Design review of a nanobody against GrdX

The starting design is a 117-residue nanobody, modelled with all three CDR loops resting on a patch of helices and loops of the GrdX protein from Acetomicrobium. Every structure and verdict here comes from computation rather than measurement. Numbering is sequential along each chain and follows no antibody scheme.

Target sequence: MIIISNNQRVTSFFNENEKVIFVEGSPLRVLREAKKYVHIGYALYGHPLAGNDRLWVNPYRTVVLVGPYKTINSRSVVAIEESIERLCYCVSYFDMNPSRLDDYSLIDYELLISMFPMQEFLIEDEKEVLL

Starting design: QVQLVESGGGLVQAGDSLRLSCAASGRTSSPYGVGWFRQAPGKERERVASIHVIIGKTDYADSVKGRFTISRDNAKRTLYLQMNTLKPEDTAVYYCAALDPRYRKYWGQGTQVTVSS

A model of the two together, with the target as the first chain:
């Protein structure tokens, strides 16, 4: 599993067996870094642009990748390429107001943690959607 | 596939200590959650202890708090349960389990722990 983020709140949480990559810059740079791994056989864990309107203006982004697999995951390729294209048109919409940056950082972190629910031990039939 | 193998179970007397080990083998995995569970005869499987690997949070069942300690050796891919001050009520089959984004949920085969008076 690889975690790619421009959010230092996220990159402070890692262990020896997990790869956490800090990327300086906008969410677009995070997606471009994730694209490199998708093209060598990693699959996206969740959609790279999933979230509400606050995620669209949020200057922080975290992407989770799983693998590598023997073959390239075509759904992950389509999703990451379309997401990069979409962010290219939206770069000026990120809210860089200093008074809100800590809240945006926390929102991105909490969304990441929500992808890893411990109550899964109790559920028999859950499916994760890998792209 | 990832395979979990428990060891260290056995027959002990009340008040004794026991250390369970759980080794992961097979394909490389990246679990986000790991834990120990137990099932006594005629009872449902219950959580004993768990670790959220991402945030480093540990949780214990109330019945084992202060007596049991979960730990993990990342380099050896091994999960431990140190069980101190064992009681007859701790008698069960103990299972290790993992949650993994790639391999989903997987369990070990279990190890018997029996605590006699």
């Amino acid at each position: 599993m690889i975690i790619i983020s421009n959010n230092q709140r996220v990159t402070s949480f890692f262990n020896e067996n997990e790869k956490v990559i800090f990327v300086e810059g906008s969410p677009l740079r995070v997606l471009r870094e994730a694209k490199k791994y998708v093209h060598i056989g990693y699959a996206l864990y969740g959609h790279p642009l999933a979230g509400n309107d606050r995620l669209w203006v949020n200057p922080y982004r975290t992407v989770v990748l799983v693998g590598p697999y023997k073959t390239i995951n075509s759904r992950s390729v389509v999703a990451i390429e379309e997401s990069i294209e979409r962010l290219c048109y939206c770069v000026s919409y990120f809210d860089m107001n200093p008074s809100r940056l800590d809240d945006y950082s926390l929102i991105d972190y909490e969304l990441l943690i929500s992808m890893f629910p411990m109550q899964e031990f109790l559920i028999e039939d859950e499916k994760e959607v890998l792209l | 596939q990832v395979q979990l193998v428990e060891s260290g179970g056995g027959l002990v007397q009340a008040g004794d200590s026991l250390r369970l080990s759980c080794a992961a083998s097979g394909r490389t995995s990246s679990p986000y959650g790991v834990g120990w569970f137990r099932q006594a005869p005629g009872k449902e499987r219950e959580r004993v202890a768990s670790i959220h690997v991402i945030i480093g949070k540990t949780d214990y069942a109330d019945s084992v708090k202060g007596r049991f300690t979960i730990s993990r050796d990342n380099a050896k891919r091994t999960l431990y349960l140190q069980m101190n001050t064992l009681k007859p009520e701790d008698t069960a089959v103990y299972y290790c389990a993992a949650l993994d984004p790639r391999y989903r949920k997987y369990w070990g085969q279990g190890t018997q722990v029996t605590v006699s008076s």

The binder's Phe37, Ala97, Leu99 and Lys105 gather around target Phe121. In CDR2, His52, Ile54 and Ile55 cover the target's hydrophobic Ile113, Phe116 and Met118. CDR1 reaches target Met1, Phe116 and Pro117, while Pro101 and Arg102 in CDR3 lie against target Tyr45 and the loop from Val66 to Tyr69. This is the initial baseline, meaning the best design so far, from which each new design is made and against which it is judged.

The first design changes Val53 to Met in CDR2 and Pro101 to Ala in CDR3. Val53 has no consistent target contact, while Pro101 rests on target Tyr45. The pair is predicted to make the nanobody bind far worse. No reliable binding mode emerges, so the cause is uncertain, though losing proline's ring may loosen CDR3.

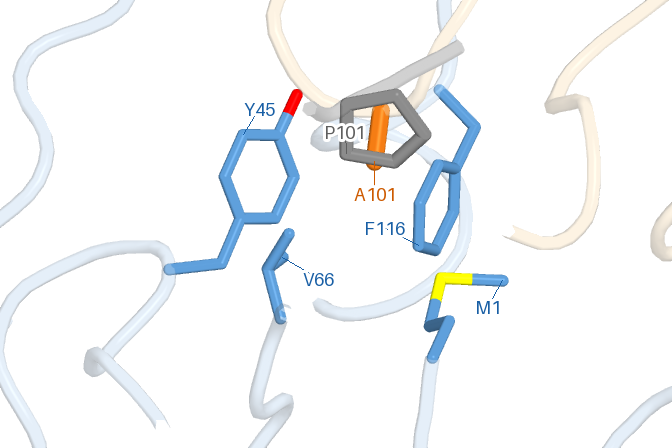
Pro101 to Ala is overlaid on the baseline pose, with the old side chain gray, the new one orange, and target Met1, Tyr45, Val66 and Phe116 blue. The close-ups each come from a single predicted structure, whose polar contacts are dashed; the text goes by what most predictions agree on, which may be fewer bonds.

The next design combines Ser30 to Trp in CDR1 with Ala97 to Asp in CDR3. Ser30 touches target Met1 and hydrogen bonds to its backbone, and Ala97 sits against target Phe121. Against GrdX, this makes for a much worse predicted binder. The model cannot place it with confidence. Burying a carboxylate beside a phenyl ring would be costly, although the bulky tryptophan could also contribute.

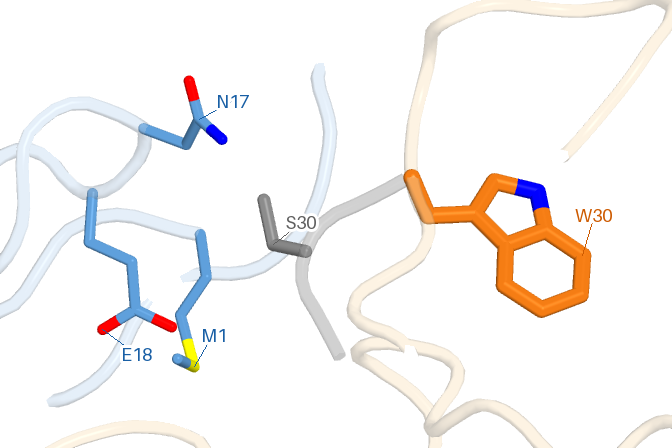
Ser30 to Trp is overlaid on the baseline pose near target Met1, Asn17 and Glu18.

Val53 to Arg and Pro101 to Met revisit the uncommitted CDR2 valine and the proline on target Tyr45. If both are applied, binding is expected to fall sharply. Arg53 forms a salt bridge with target Glu120, and Met101 touches target Tyr45 and Val66. The nanobody shifts, however, gaining contacts through Ser50 and His52 while Ser30 leaves target Met1 and Tyr32 leaves target Phe116. The attractive new contacts apparently do not make up for the altered fit.

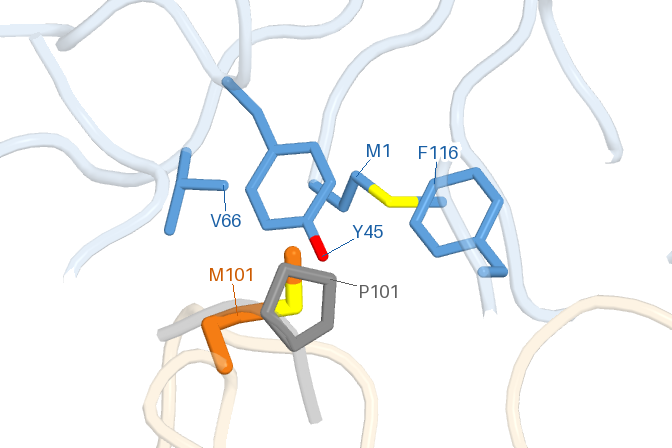
Pro101 to Met is shown with target Met1, Tyr45, Val66 and Phe116.

His52 to Met and Val53 to His alter neighbors in CDR2. Of the two, only His52 steadily engages the target, hydrogen bonding to the Phe116 backbone and leaning on Met118. According to the prediction, the binder becomes far worse at holding the target. Its position is unresolved. Methionine cannot reproduce the hydrogen bonding of a histidine ring, and a histidine one place along may be unable to stand in.

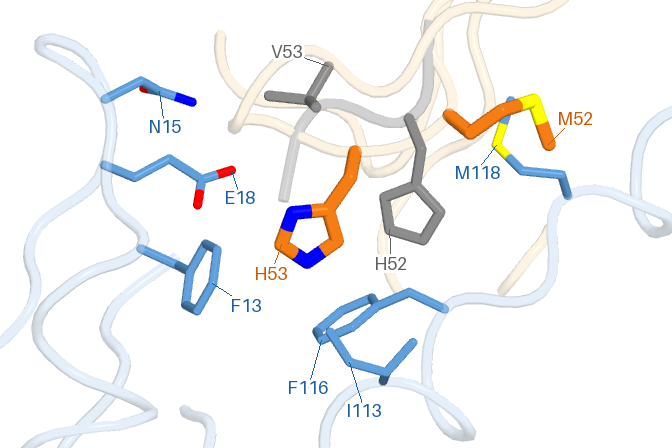
His52 to Met and Val53 to His are overlaid on the baseline pose with target Phe13, Asn15, Glu18, Ile113, Phe116 and Met118.

In CDR3, Ala98 to Asp is paired with Arg104 to Trp. Ala98 only grazes target Phe121, and Arg104 has no regular partner on the target. These substitutions make the nanobody bind much worse in the model, with no dependable complex to inspect. A negative charge near target Phe121 and the acidic Glu120 is a plausible liability, but its effect cannot be separated from the tryptophan's.

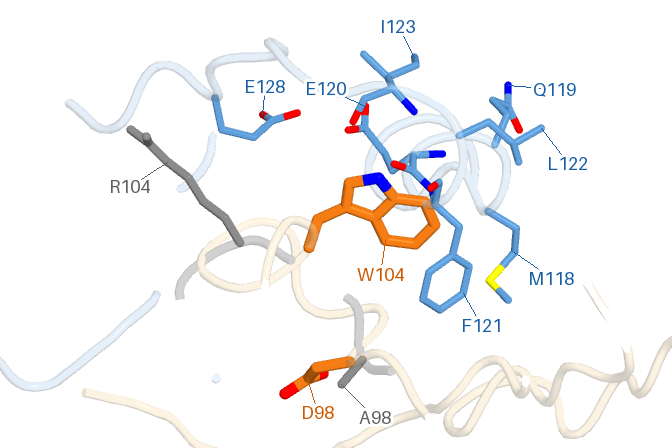
Arg104 to Trp and Ala98 to Asp are overlaid on the baseline pose with target Met118 through Ile123 and Glu128.

Another design takes Gly33 to Leu in CDR1 and Ile55 to Leu in CDR2. Gly33 lies just within reach of target Met118 and Phe121, and Ile55 meets target Ile113. The computed result is a far worse binder, with no settled orientation. There may be no room for a large side chain at the glycine, or the different branching at position 55 may fit poorly.

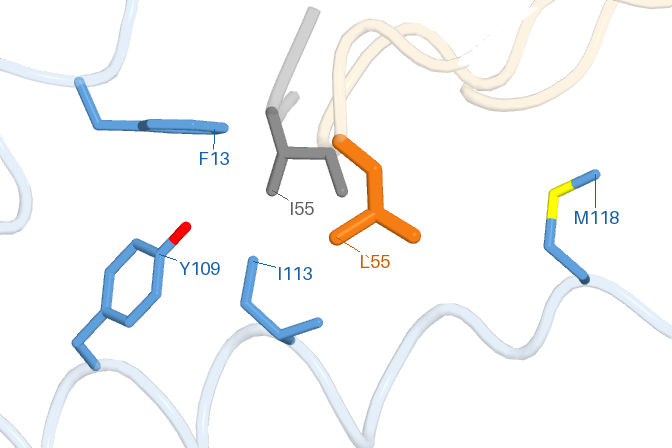
Ile55 to Leu is shown with target Phe13, Tyr109, Ile113 and Met118.

Ile55 to Val and Leu99 to Ser shorten two side chains, the first touching target Ile113 and the second spanning target Met118, Glu120 and Phe121. With both applied, predicted binding drops steeply. The model finds no convincing arrangement. A small polar serine probably leaves uncovered the hydrophobic surface that leucine buries, and valine may give up some packing as well.

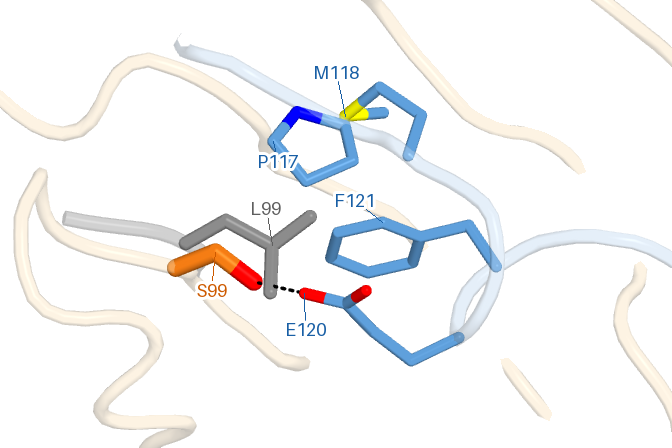
Leu99 to Ser is shown with target Pro117, Met118, Glu120 and Phe121.

Ser30 to Asn and Leu99 to Phe replace the serine bonded to target Met1 and the leucine lying across target Met118, Glu120 and Phe121. The prediction has this binder holding the target far less well, and its contacts cannot be read reliably. Phenylalanine keeps the hydrophobic character, but its rigid ring may not fit the space that leucine fills.

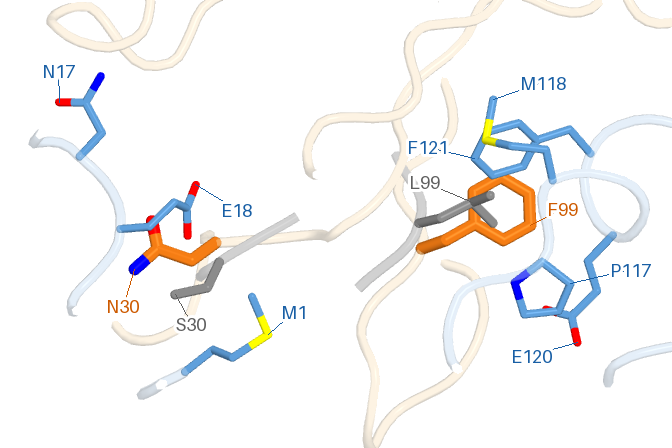
Leu99 to Phe and Ser30 to Asn are shown with target Met1, Asn17, Glu18, Pro117, Met118, Glu120 and Phe121.

Pro31 to Leu changes a CDR1 residue with no lasting target contact, while Leu99 to Val trims the same CDR3 leucine. Together they make the nanobody bind worse in the prediction. Leu31 still finds no steady partner, and Val99 keeps target Phe121 but loses Met118 and Glu120. The binder shifts, so that its Pro101 bonds to target Tyr45 and its Tyr103 reaches target Met115 and Pro117, while Ser30 and Arg102 release target Met1 and Tyr69, respectively. Valine seems too short to span the patch, though the lost proline may also matter.

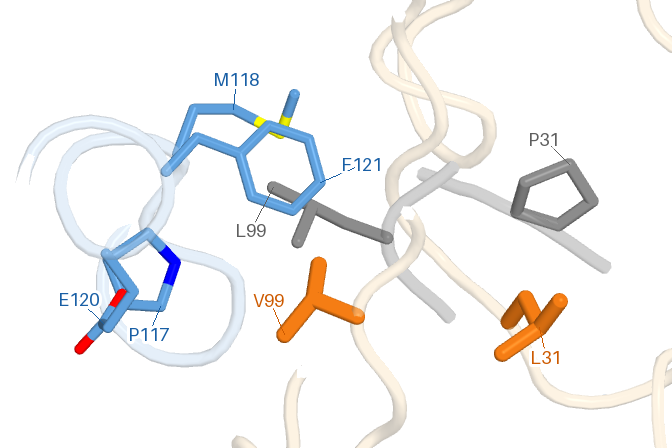
Leu99 to Val and Pro31 to Leu are shown with target Pro117, Met118, Glu120 and Phe121.

Ala97 to Val and Pro101 to Arg enlarge the CDR3 residues that meet target Phe121 and Tyr45, respectively. Against GrdX, they make for a much worse modelled binder. No trustworthy complex results. Valine might crowd the target's phenyl ring, and arginine puts a long, charged chain where a compact ring may be shaping the loop.

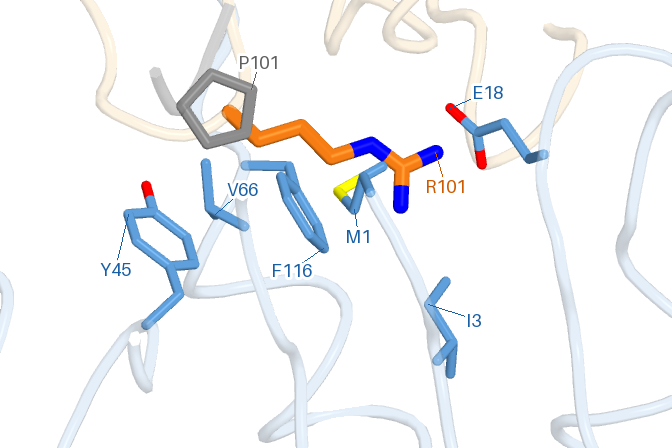
Pro101 to Arg is overlaid on the baseline pose with target Met1, Ile3, Glu18, Tyr45, Val66 and Phe116.

Ser50 to Asp in CDR2 comes with Leu99 to Phe. Ser50 brushes target Met118, which Leu99 covers along with Glu120 and Phe121. If this pair is applied, binding is expected to go far down. The binder's placement is uncertain. Both designs carrying Phe99 fare badly, which casts suspicion on the ring, but an acid beside the target's methionine could be harmful in itself.

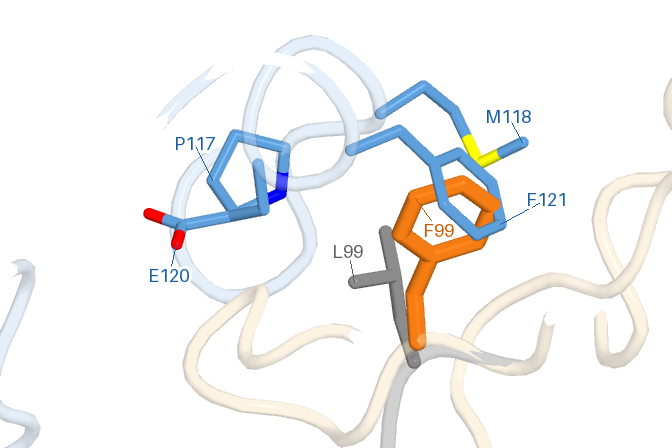
Leu99 to Phe is overlaid on the baseline pose with target Pro117, Met118, Glu120 and Phe121.

Still from the starting sequence, a design changes Ser30 to Arg and Ile54 to Met. Ser30 holds the backbone of target Met1, and Ile54 rests on target Phe116. According to the prediction, the binder becomes better at holding the target, and both substitutions enter the baseline. Arg30 now hydrogen bonds to the backbone of target Asn17, while Met54 keeps target Phe116 and adds Met1 and Phe14. The longer, flexible methionine probably reaches further into this hydrophobic cluster, although either substitution could carry the gain.

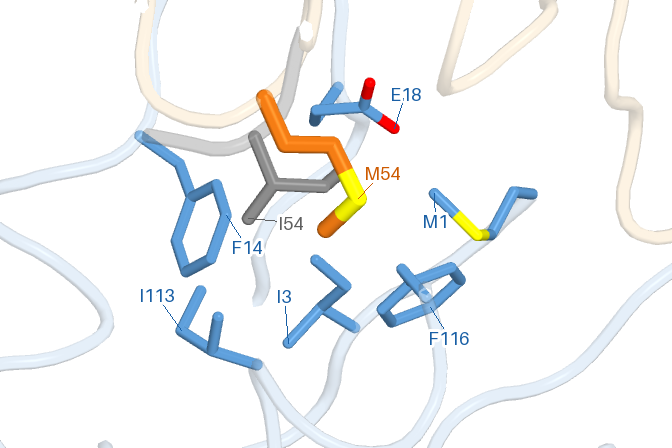
Ile54 to Met is shown with target Met1, Ile3, Phe14, Glu18, Ile113 and Phe116.

On that baseline come Ser50 to Ile and Met54 to Trp. Ser50 makes only glancing contact with target Met118, and Met54 lies among target Met1, Phe14 and Phe116. The pair is predicted to make the nanobody bind better, and it is carried forward with Arg30. Ile50 presses against target Met118 and Phe121, and Trp54 retains the methionine's partners while adding target Phe13 and Ile113. Binder Tyr32 loses its bond to the target's Pro117 backbone, and Ile55 gives up a contact with target Phe13. Fuller hydrophobic burial likely outweighs these losses, though the share of each substitution is unknown.

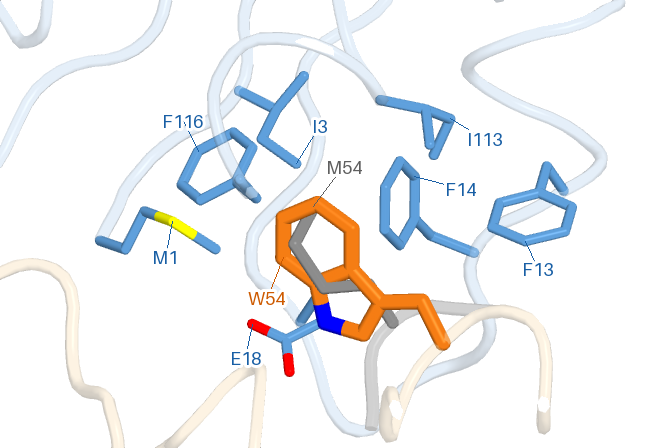
Met54 to Trp is shown with target Met1, Ile3, Phe13, Phe14, Glu18, Ile113 and Phe116.

Tyr32 to Arg in CDR1 is then combined with Ala97 to Ser. In the current baseline, Tyr32 lies on target Phe116 and hydrogen bonds to target Glu120, and Ala97 still meets target Phe121. This makes for a far worse predicted binder, without a well-defined complex. Arginine could in principle pair with the glutamate, but it may be a poor replacement for the aromatic ring, and serine brings a hydroxyl to a nonpolar contact.

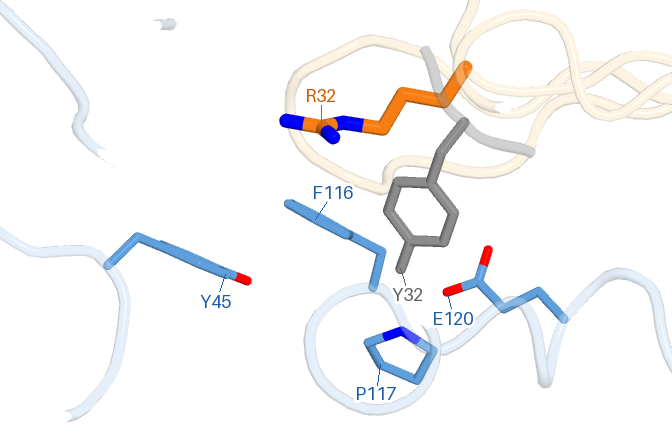
Tyr32 to Arg is shown with target Tyr45, Phe116, Pro117 and Glu120.

Ile51 to Leu and His52 to Gly return to CDR2. Ile51 scarcely reaches target Met118, whereas His52 rests on it and bonds to the target's Phe116 backbone. With these applied, computed binding goes down greatly, and no clear docking remains. Glycine removes the histidine side chain and adds flexibility, which seems a likelier cause than the conservative change beside it.

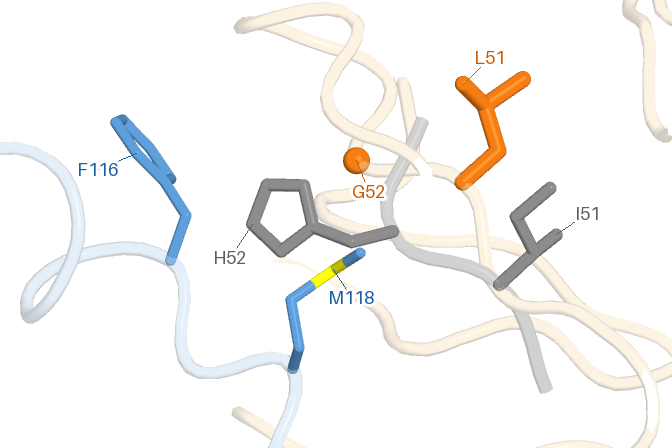
His52 to Gly and Ile51 to Leu are shown with target Phe116 and Met118.

Ile51 to Thr and Ala98 to Ile affect residues that only skim target Met118 and Phe121, respectively. In the prediction, the binder becomes much worse at holding the target and cannot be positioned reliably. Such faint contacts do not explain the loss. These residues may instead support the nanobody's own structure beneath its loops.

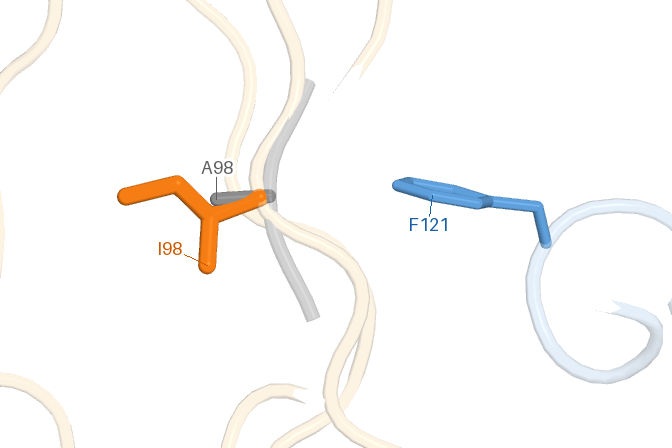
Ala98 to Ile is overlaid on the baseline pose beside target Phe121.

His52 to Trp is paired with Arg102 to His. His52 engages target Phe116 and Met118, while Arg102 lies along target Val66 and Gly67 and hydrogen bonds to the backbone of Gly67 and Pro68. The substitutions are predicted to make the nanobody bind far worse, and the baseline stands. With no credible geometry to examine, one can only infer that tryptophan may be too bulky for its site, or histidine too short to reach the target loop.

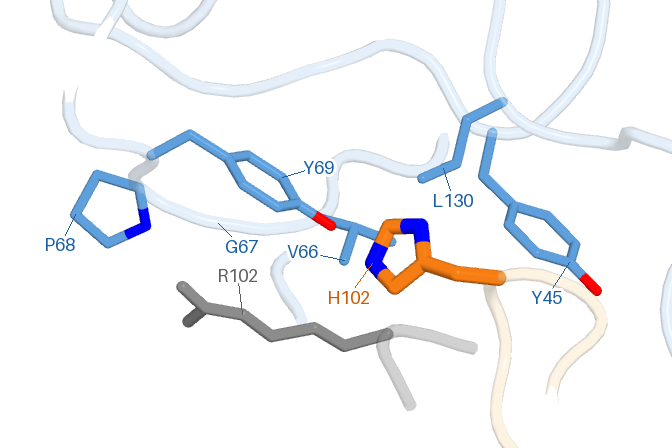
Arg102 to His is overlaid on the baseline pose with target Tyr45, Val66, Gly67, Pro68, Tyr69 and Leu130.

The best design overall carries Ser30 to Arg, Ser50 to Ile and Ile54 to Trp. It is predicted to bind better than the start, and its interface is modelled with confidence.

Final design: QVQLVESGGGLVQAGDSLRLSCAASGRTSRPYGVGWFRQAPGKERERVAIIHVWIGKTDYADSVKGRFTISRDNAKRTLYLQMNTLKPEDTAVYYCAALDPRYRKYWGQGTQVTVSS

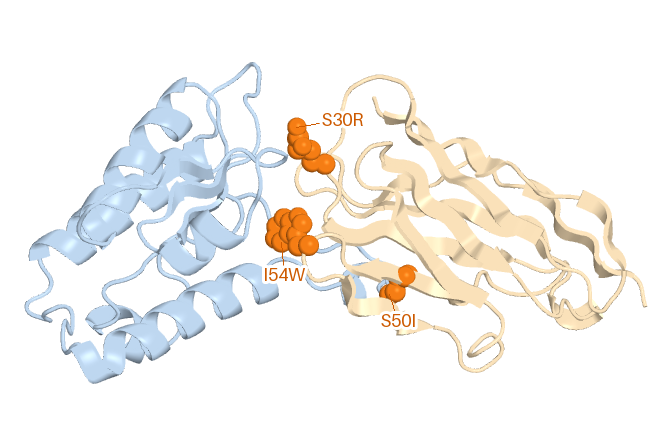
The final complex shows the target in pale blue and the binder in pale orange, with the substituted Arg30, Ile50 and Trp54 side chains as orange spheres.

The predictions favor a binder that covers two hydrophobic areas of GrdX. The cluster of target Met1, Phe13, Phe14, Ile113 and Phe116 suits a large nonpolar side chain at binder position 54, with tryptophan in the best design and Ile55 alongside. Target Met118 and Phe121 suit a close-fitting surround of binder Phe37, Ile50, Leu99 and the small Ala97. Around these areas, the favored design hydrogen bonds to the target backbone through Arg30, His52, Arg102 and Lys105. Its Tyr32 and Arg104 engage target Glu120, and its Pro101 fits against target Met1, Tyr45 and Phe116.

The predictions disfavor designs that replace binder His52, Leu99, Pro101 or Ala97, put aspartate near target Met118 and Phe121, or add bulk at binder Gly33 or Ala98. Even binder Ile51 and Val53, with little or no target contact, should not be assumed free to change. Because every substitution comes paired with another, these preferences for individual positions remain inferences. Overall, the predictions favor leaving CDR3 intact and extending hydrophobic contact from positions 50 and 54 of CDR2.